The binder covered one face of a small target, a helix-turn-helix protein from Alicyclobacillus whose sequence here may be a single domain of a longer one. The covered surface combined a greasy strip along an early helix, a neighbouring loop with an acidic residue and a leucine, a second acidic patch on a later helix, and part of the chain's tail. Such a surface offers two kinds of footing: hydrophobic ground for greasy side chains and negative charge for basic ones. The structures were modelled, and whether a mutation helped, hurt or made no difference to binding was likewise computed, never measured.

Target sequence: MKLSLNVPVVKQFMQKKGWNERDLARHMGISYTTVYRAMRGQRGVGGLFVKKLMCVVGGDLALDDVVIDVTLLPGGNEIQDKG

Starting binder sequence: EVQLQASGGGLVQAGGSLRLSCAASGRTDIIFTVAWFRQAPGKEREFVTAIRWFGRRTSYTDSVKGRFTISRDNAKNTVYLEMNSLKPEDTAVYYCATELSLRSRISTSESDYDYWGQGTQVTVSS

Computed backbone of the complex, before any changes:
């Protein structure tokens, strides 16, 4: 499974919190450079990154709101709410 | 800060199809979810379907699954509702609405939606 960050949604969360990327990094317990590159699509996101991100956002967002599974392009990112 | 314009309603025979559009303007960067609700004469407004503004997650009420499809074109800031196999029971005023609050589940409650468009009438004759 290959994941990328759903950057617009992470930005919406940061705006709600009044956080910049350094604040997000601080709350996740990771380097600013790691957040910087993930937010610009300059790297994929691994399991540890995702775990730390979900510890920060999980009260407000579900996993499939903040990451995209890119393994089946051009339609490999379909996620449907079954409600 | 967000304005919505719903369009595409009309009169159609049972079994027919319509496509509704919901064009968003203003602060579209703060939209989290777009939903369609509908209100039939003498009934309360009910949830139909929704889509994340920045994502692919969708939700449909049971009575429209397999017949209605929600989609989005962010380049045009527009959400579409393609309605197929229409029934007289689908006759209603259709409203689009936006949720700005982050929620892990797509809400089906109209009180959770912040900005509303004017409705567009869909009439399905037998």
């Amino acid at each position: 499974m290959k994941l990328s960050l759903n950057v617009p949604v992470v930005k919406q969360f940061m705006q709600k919190k009044g956080w910049n990327e350094r604040d997000l990094a601080r709350h996740m317990g990771i380097s600013y450079t790691t957040v910087y590159r993930a937010m610009r699509g300059q790297r994929g996101v691994g399991g540890l990154f995702v775990k730390k991100l979900m510890c920060v956002v999980g009260g407000d967002l579900a996993l499939d709101d903040v990451v995209i599974d890119v393994t089946l392009l051009p339609g490999g990112n379909e996620i449907q709410d079954k409600g | 800060e967000v304005q919505l314009q719903a369009s595409g309603g009309g009169l159609v025979q049972a079994g027919g199809s319509l496509r509704l559009s919901c064009a968003a303007s203003g602060r579209t960067d703060i939209i989290f979810t777009v939903a369609w609700f509908r209100q039939a004469p003498g009934k309360e407004r009910e949830f139909v379907t929704a889509i994340r503004w920045f994502g692919r997650r969708t939700s449909y009420t049971d009575s429209v699954k397999g017949r209605f499809t929600i989609s989005r074109d962010n380049a045009k800031n527009t959400v579409y509702l393609e309605m197929n196999s229409l029934k007289p029971e689908d006759t209603a005023v259709y409203y689009c609405a936006t949720e700005l609050s982050l929620r892990s589940r797509i809400s089906t409650s109209e009180s959770d939606y912040d900005y509303w468009g004017q409705g567009t009438q869909v009439t399905v004759s037998s």

The binder was a nanobody, a single antibody domain that usually meets its target through three loops, CDR1, CDR2 and CDR3. Both chains are numbered straight through from their first residue, not by an antibody scheme.

In the starting model, CDR3 of the binder placed Leu102 against the target's Gln12, Phe13, Lys16 and Leu61, while Ser104 paired backbone to backbone with the target's Asp60. CDR2 contributed Arg52 and Arg57, both in salt bridges with the target's Asp65, and Phe54, which lay on Pro8 and Gln12. In CDR1, Phe32 rested on the target's Leu61, and the backbones of Asp29 and Ile31 hydrogen-bonded to Gln12.

### Step 1: R103G

Arg103 sat in the binder's CDR3, near the target's Asp60 and Asp65 but with only glancing contact to either. The mutation replaced its long, charged side chain with a single hydrogen.

The change made the binder more likely to bind, by the model, and R103G was carried forward as the current lead. Gly103 now formed a backbone-to-backbone hydrogen bond with the target's Asp60, and the whole binder shifted somewhat on the surface. A likely reason is size: without a bulky side chain, the loop could come closer to Asp60.

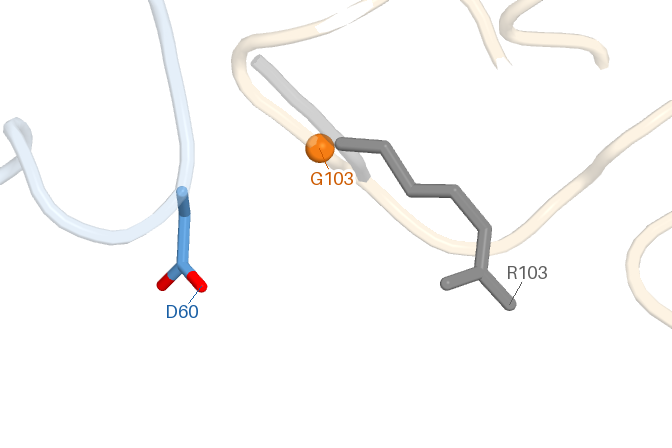
R103G, with the old side chain in gray, the new residue in orange and the target's Asp60 in blue. Throughout, dashed lines are the polar contacts of just the one model drawn; the text counts only contacts that most of the models share.

### Step 2: R52L

Arg52, in CDR2, held a salt bridge with the target's Asp65. Leucine is of middling size and greasy, and carries no charge.

Predicted binding was sharply reduced, and the current lead stayed as it was. The model no longer settled on any one placement for the binder, so no new contacts could be read. The probable cause is charge: leucine cannot form a salt bridge, which left Asp65 without one of its basic partners.

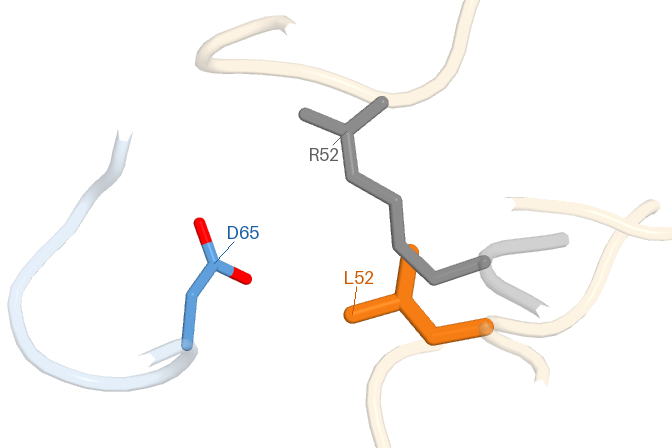
R52L beside the target's Asp65.

### Step 3: F54Y and R57Q

Two CDR2 residues changed together. Phe54 lay against the target's Pro8 and Gln12, and its backbone hydrogen-bonded to Asn6. Arg57 rested on Asp64 and formed a salt bridge with Asp65. Tyrosine keeps the aromatic ring but adds a hydroxyl; glutamine is polar but neutral.

The outcome was a large predicted loss, and neither mutation was kept. The binder again had no settled position on the target. Losing the positive charge at 57 may well have mattered beside two acidic residues, but the pair was tested only together, so the added hydroxyl at 54 could also have contributed.

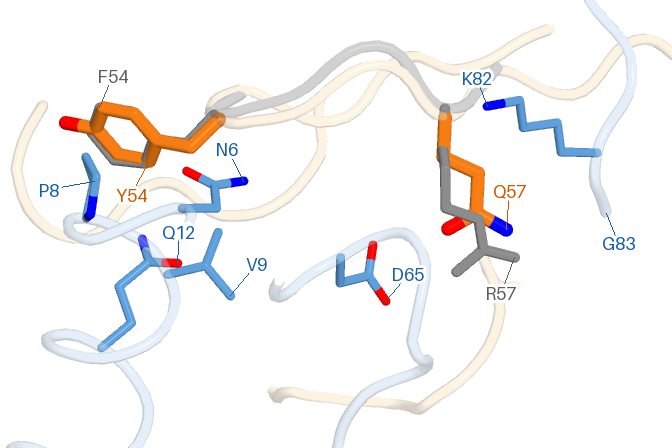
F54Y and R57Q, laid onto the earlier design's pose, near the target's Asn6, Pro8, Gln12 and Asp65.

### Step 4: F54G and L102P

This step altered two greasy residues in different loops. Phe54 had the contacts described in the previous step, and Leu102 in CDR3 reached the target's Gln12, Phe13, Lys16 and Leu61. Glycine has no side chain to offer, and proline is a rigid ring that restricts the backbone.

By the model, the double mutant was far less likely to bind, so the current lead still differed from the start only by R103G. No reliable contacts remained to compare. Both changes took away hydrophobic surface, which is a plausible reason for the loss, though the two effects cannot be separated.

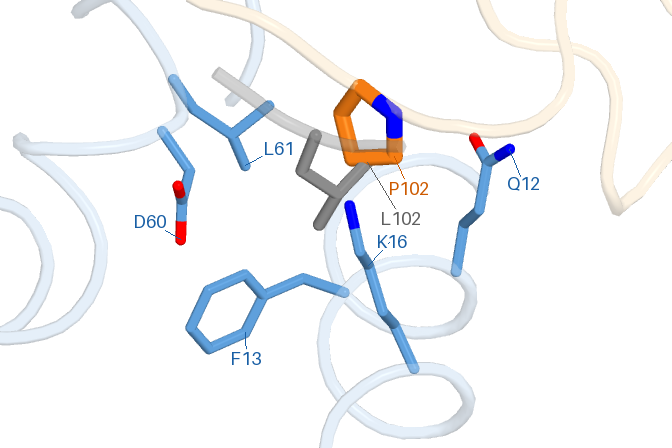
L102P near the target's Gln12, Phe13, Lys16, Asp60 and Leu61.

### Step 5: I30N and F32Q

Both mutations fell in CDR1. Ile30 came only loosely near the target's Gln12, whereas Phe32 lay on Leu61. Each greasy side chain gave way to a polar amide.

Predicted binding dropped heavily, and the current lead was unchanged. The model could not place the altered binder with any confidence. Phe32 had the firmer contact, so the loss of its aromatic ring is the more natural suspect, but this pair alone could not settle the matter.

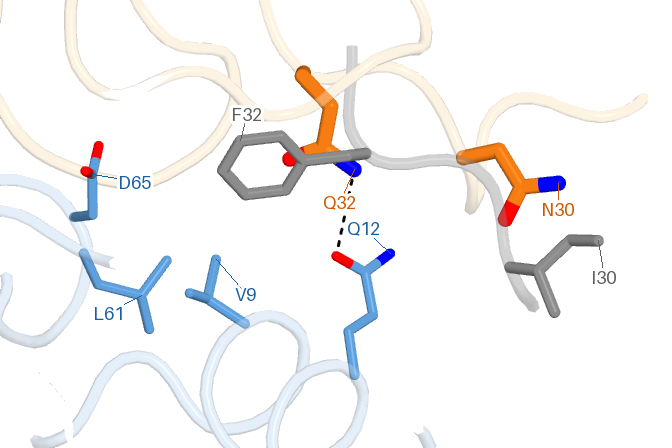
I30N and F32Q near the target's Val9, Gln12, Leu61 and Asp65.

### Step 6: F54N and G103R

Phe54 was exchanged for asparagine, a smaller polar residue, while Gly103, with its backbone pairing to the target's Asp60, went back to the original arginine.

The result was a large predicted loss, and both mutations were dropped. Here the comparison can be taken further. G103R alone would have restored the starting design, which did have a settled pose, so the disappearance of that pose goes with F54N. Asparagine offers little greasy surface for the target's Pro8, which probably explains the damage.

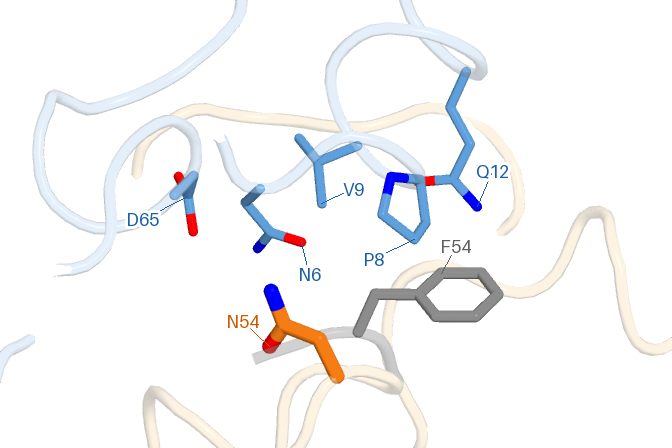
F54N, laid onto the earlier design's pose, near the target's Asn6, Pro8, Val9, Gln12 and Asp65.

### Step 7: G55L

Gly55 followed Phe54 in CDR2 and made only slight contact with the target's Asn6. Leucine put a branched, greasy side chain where there had been none.

The mutant was much less likely to bind, by the model, and Gly55 was retained. The binder's placement was lost altogether. Crowding is the likeliest explanation: a bulky side chain may not fit in a spot where glycine already sat close to the target.

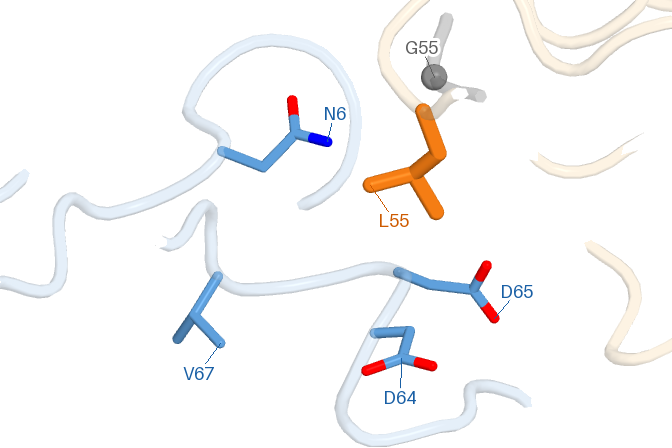
G55L near the target's Asn6, Asp64, Asp65 and Val67.

### Step 8: L102P and S104R

Two CDR3 residues changed, one on either side of Gly103. Leu102 covered the target's Gln12, Phe13, Lys16 and Leu61. Ser104 paired through its backbone with Asp60 and lay against Leu61 and Ala62. Proline replaced the first, and the long, charged arginine replaced the second.

A steep fall in predicted binding followed, leaving the current lead in place. No dependable pose survived. Arginine's bulk suits the close quarters beside Leu61 and Ala62 poorly, and proline gives up leucine's flexible greasy chain; either could be responsible, or both.

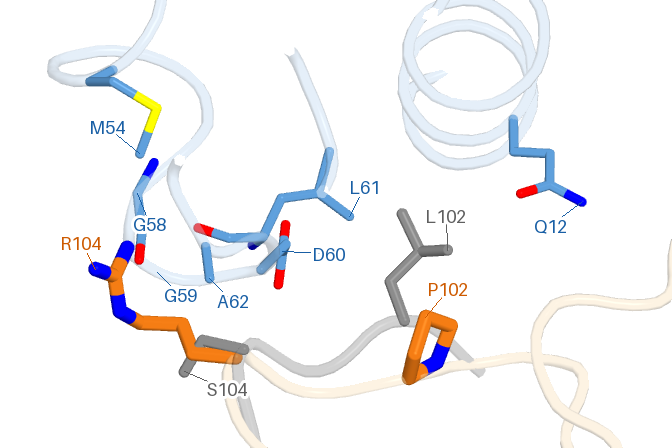
L102P and S104R, laid onto the earlier design's pose, near the target's Gln12, Asp60, Leu61 and Ala62.

### Step 9: F32Q

This time Phe32 changed by itself, with Ile30 left alone. Its ring rested on the target's Leu61, and glutamine took its place.

Predicted binding was again greatly reduced, and Phe32 stayed in the current lead. The binder had no stable position in the model. This single mutation showed that losing Phe32 was enough to cause a collapse of the kind seen in step 5, most likely because glutamine has no aromatic ring to lay on Leu61.

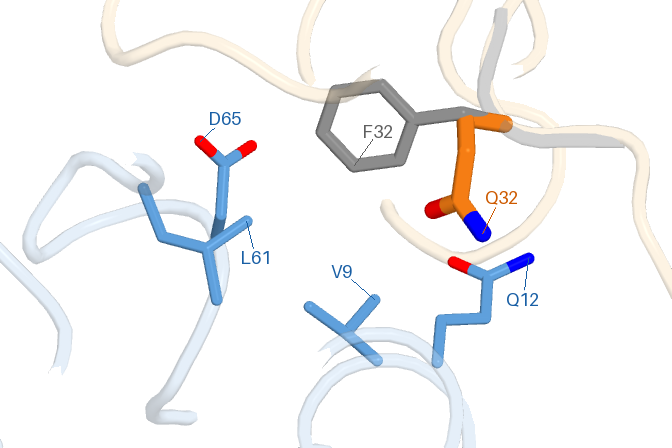
F32Q, laid onto the earlier design's pose, near the target's Val9, Gln12, Leu61 and Asp65.

### Step 10: R56G and S59G

Both sites were in CDR2. In the current lead, Arg56 came only lightly near the target's Leu72, Leu73 and Gln80, and Ser59 had no lasting contact. Glycine replaced each.

The double mutant was less likely to bind, by the model: a plain loss, though not a collapse. The current lead stood. The binder kept a definite pose but moved; Gly56 touched nothing steadily, and Gly59 came lightly near Glu78 and Ile79. Removing the side chain at 56 may have given up useful surface, but the contacts do not show which change mattered more.

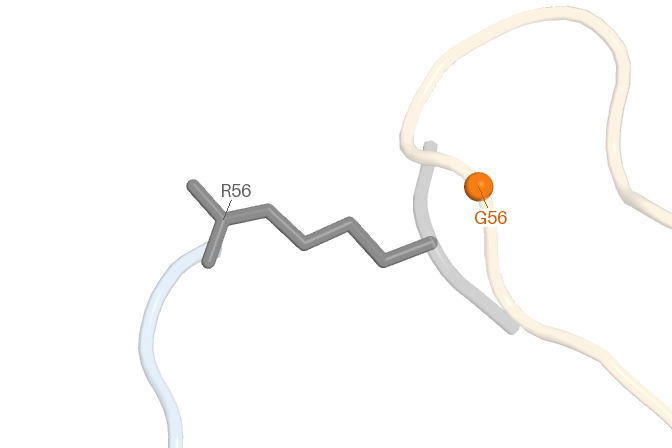
R56G, with the old binder laid onto the new pose; no target residue is close enough to be drawn.

### Step 11: I31Q and T58L

Ile31 in CDR1 met the target's Gln12 through a backbone hydrogen bond. Thr58 in CDR2 paired backbone to backbone with Lys82. The mutations put a polar side chain at 31 and a greasy one at 58.

A large predicted loss resulted, and neither mutation was kept. The model gave no trustworthy placement. Since both recorded contacts ran through the backbone, which every residue has, they do not explain why new side chains did such harm, nor which one did it.

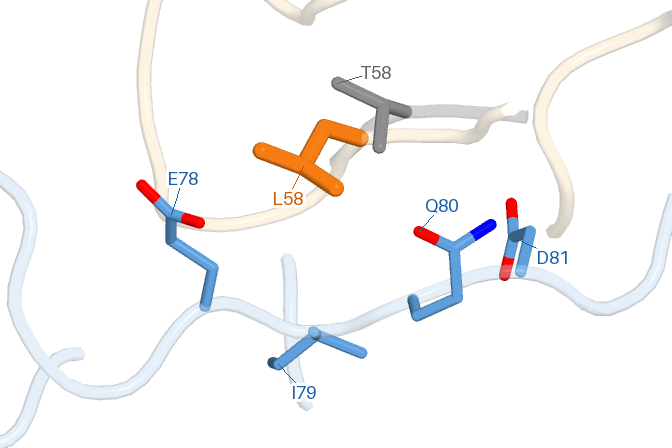
T58L near the target's Glu78, Ile79, Gln80 and Asp81.

### Step 12: I30S and F32L

CDR1 changed again at two places. Ile30, loosely placed by the target's Gln12, became a small polar serine. Phe32, lying on Leu61, became leucine, which is still greasy but not aromatic.

By the model, binding became far less likely, and the current lead held. No settled pose was found. A hydrophobic side chain at 32 did not rescue the design, which fits a need for the aromatic ring itself, although I30S may have added to the harm.

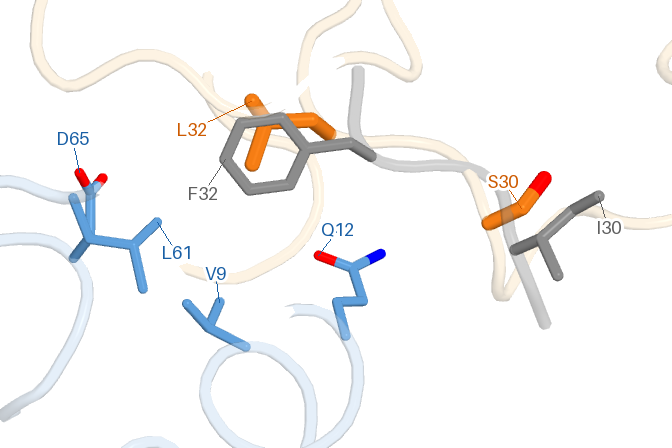
I30S and F32L near the target's Val9, Gln12, Leu61 and Asp65.

### Step 13: D29E and L102I

Asp29 in CDR1 hydrogen-bonded through its backbone to the target's Gln12. Leu102 in CDR3 spread over Gln12, Phe13, Lys16 and Leu61. Both mutations were conservative: glutamate is an aspartate with a longer side chain, and isoleucine is leucine with its branch moved.

Predicted binding improved plainly, and both mutations joined R103G in the current lead. Glu29 kept the backbone bond to Gln12. Ile102 still lay on Phe13, Lys16 and Leu61, and now met Asp60 in place of Gln12. A greasy side chain of the same size probably suited this strip equally well or better, but the gain belongs to the pair.

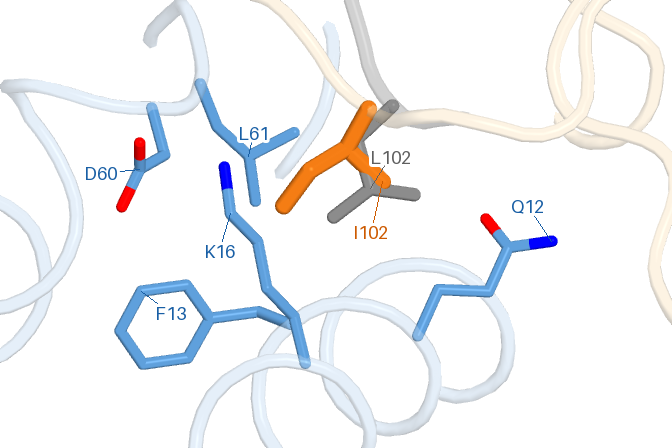
L102I near the target's Gln12, Phe13, Lys16, Asp60 and Leu61.

### Step 14: I30Y and F32N

In the new lead, Phe32 touched the target's Val9 as well as Leu61, while Ile30 remained only loosely near Gln12. The mutations placed an aromatic residue at 30 and a small polar one at 32.

The model predicted a severe loss, so both original residues stayed. The binder's position could not be resolved. An aromatic ring at 30 evidently did not stand in for the one removed at 32, where asparagine had little to offer Val9 and Leu61.

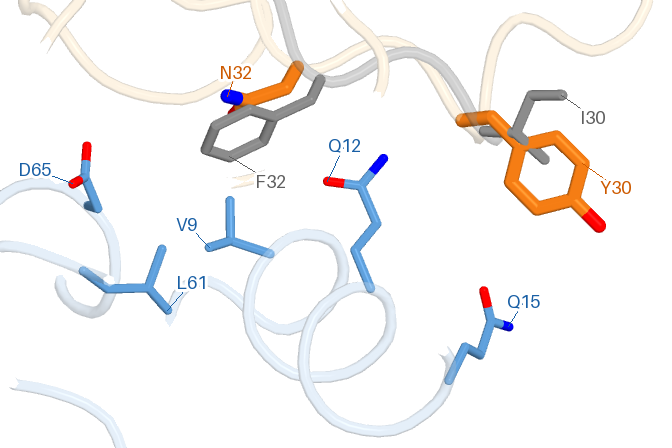
I30Y and F32N near the target's Val9, Gln12, Gln15, Leu61 and Asp65.

### Step 15: G103R

Gly103, paired through its backbone with the target's Asp60, was returned to arginine, this time as the only change.

Predicted binding was much reduced, and glycine was kept. The pose was lost entirely. The starting design had tolerated Arg103, so the residue was not impossible in itself; it failed in a binder that now carried Glu29 and Ile102. Its bulk next to Asp60 is the likely problem, though the contacts do not show why the penalty was harsher here.

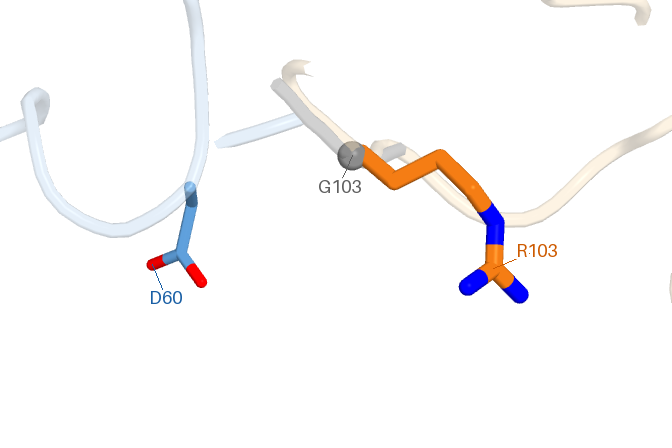
G103R, laid onto the earlier design's pose, near the target's Asp60.

### Step 16: R56L and S104A

In the current lead, Arg56 in CDR2 formed a salt bridge with the target's Asp81. Ser104 in CDR3 paired through its backbone with Asp60 and rested on Leu61. Leucine removed the charge at 56, and alanine removed the hydroxyl at 104.

The pair brought a large predicted gain, and both mutations were carried forward. Leu56 gave up the salt bridge and settled on the target's Ile68 and Leu73. Ala104 kept its backbone pairing with Asp60 and lay on both Leu61 and Ala62, while Ile102 no longer touched Asp60. Greasy side chains meeting greasy target residues is the likely theme, but the share of each mutation is unknown.

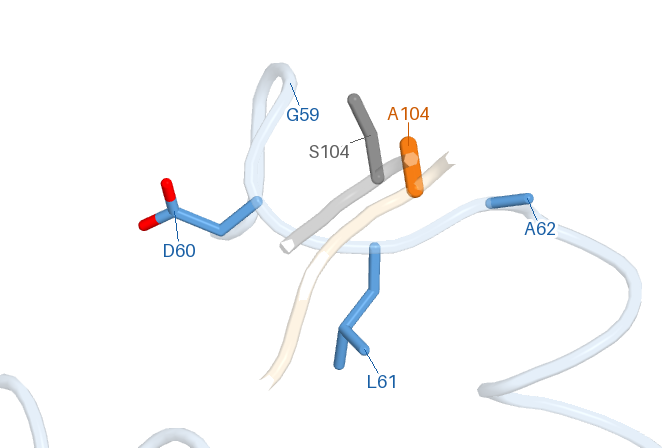
S104A near the target's Gly59, Asp60, Leu61 and Ala62.

### Step 17: I30L and F32M

The last step returned to CDR1. Ile30 still had only loose contact with the target's Gln12, and Phe32 lay on Val9 and Leu61. Both replacements, leucine and methionine, were hydrophobic.

The double mutant was far less likely to bind, by the model, and was not adopted. No firm placement emerged. Methionine is greasy and fairly long but has no ring, so the result again fits a need for an aromatic residue at 32, with the usual caution that position 30 changed too.

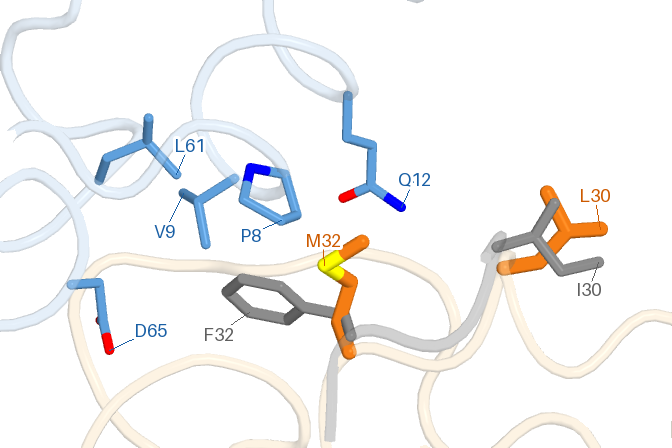
I30L and F32M near the target's Pro8, Val9, Gln12, Leu61 and Asp65.

### The final design

The best design was the lead from step 16, which carried D29E, R56L, L102I, R103G and S104A. It was far more likely to bind than the starting design, by the model.

Final binder sequence: EVQLQASGGGLVQAGGSLRLSCAASGRTEIIFTVAWFRQAPGKEREFVTAIRWFGLRTSYTDSVKGRFTISRDNAKNTVYLEMNSLKPEDTAVYYCATELSIGARISTSESDYDYWGQGTQVTVSS

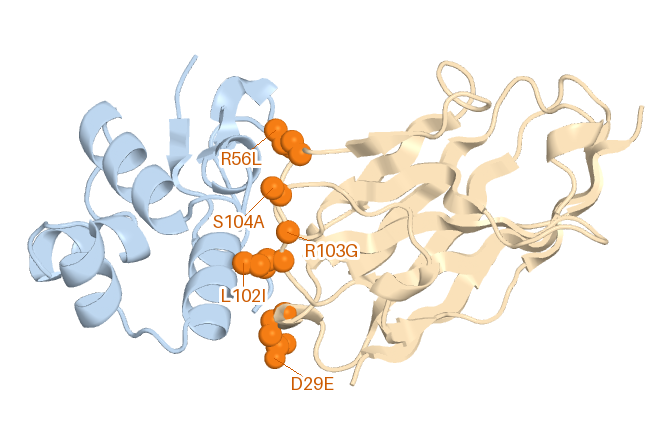
The whole final complex, with the target in pale blue, the binder in pale orange and the side chains that differ from the start as orange spheres.

### What this target wants from a binder

The predictions favored greasy side chains over the target's hydrophobic ground. Position 32 wanted phenylalanine on Val9 and Leu61: glutamine alone was enough to lose the pose, and leucine, asparagine and methionine failed too, each alongside a change at 30. Position 30 was never tested by itself, so its own needs remain open. Position 102 wanted a branched, greasy residue against Phe13, Lys16 and Leu61; leucine and isoleucine both served, while proline appeared only in failed pairs. Position 54 wanted phenylalanine by Pro8 and Gln12. Asparagine there cost the pose, and tyrosine and glycine failed in company with other changes.

The acidic patch called for positive charge. Arg52 bridged to Asp65, and leucine in its place was heavily penalized. Arg57 met the same aspartate, but its loss was tested only together with F54Y. Charge was not the answer everywhere, however: at position 56, leucine on Ile68 and Leu73 was part of the largest gain, even though it gave up a salt bridge with Asp81.

Close to Asp60, the predictions favored small residues that let the backbone pair with the target: glycine at 103 and, with less certainty, alanine at 104. Gly55 was also best left alone. The things to avoid were bulk at 55 and 103, a ringless side chain at 32 and an uncharged one at 52. Changing 31 and 58 together was also costly, for reasons the contacts did not reveal.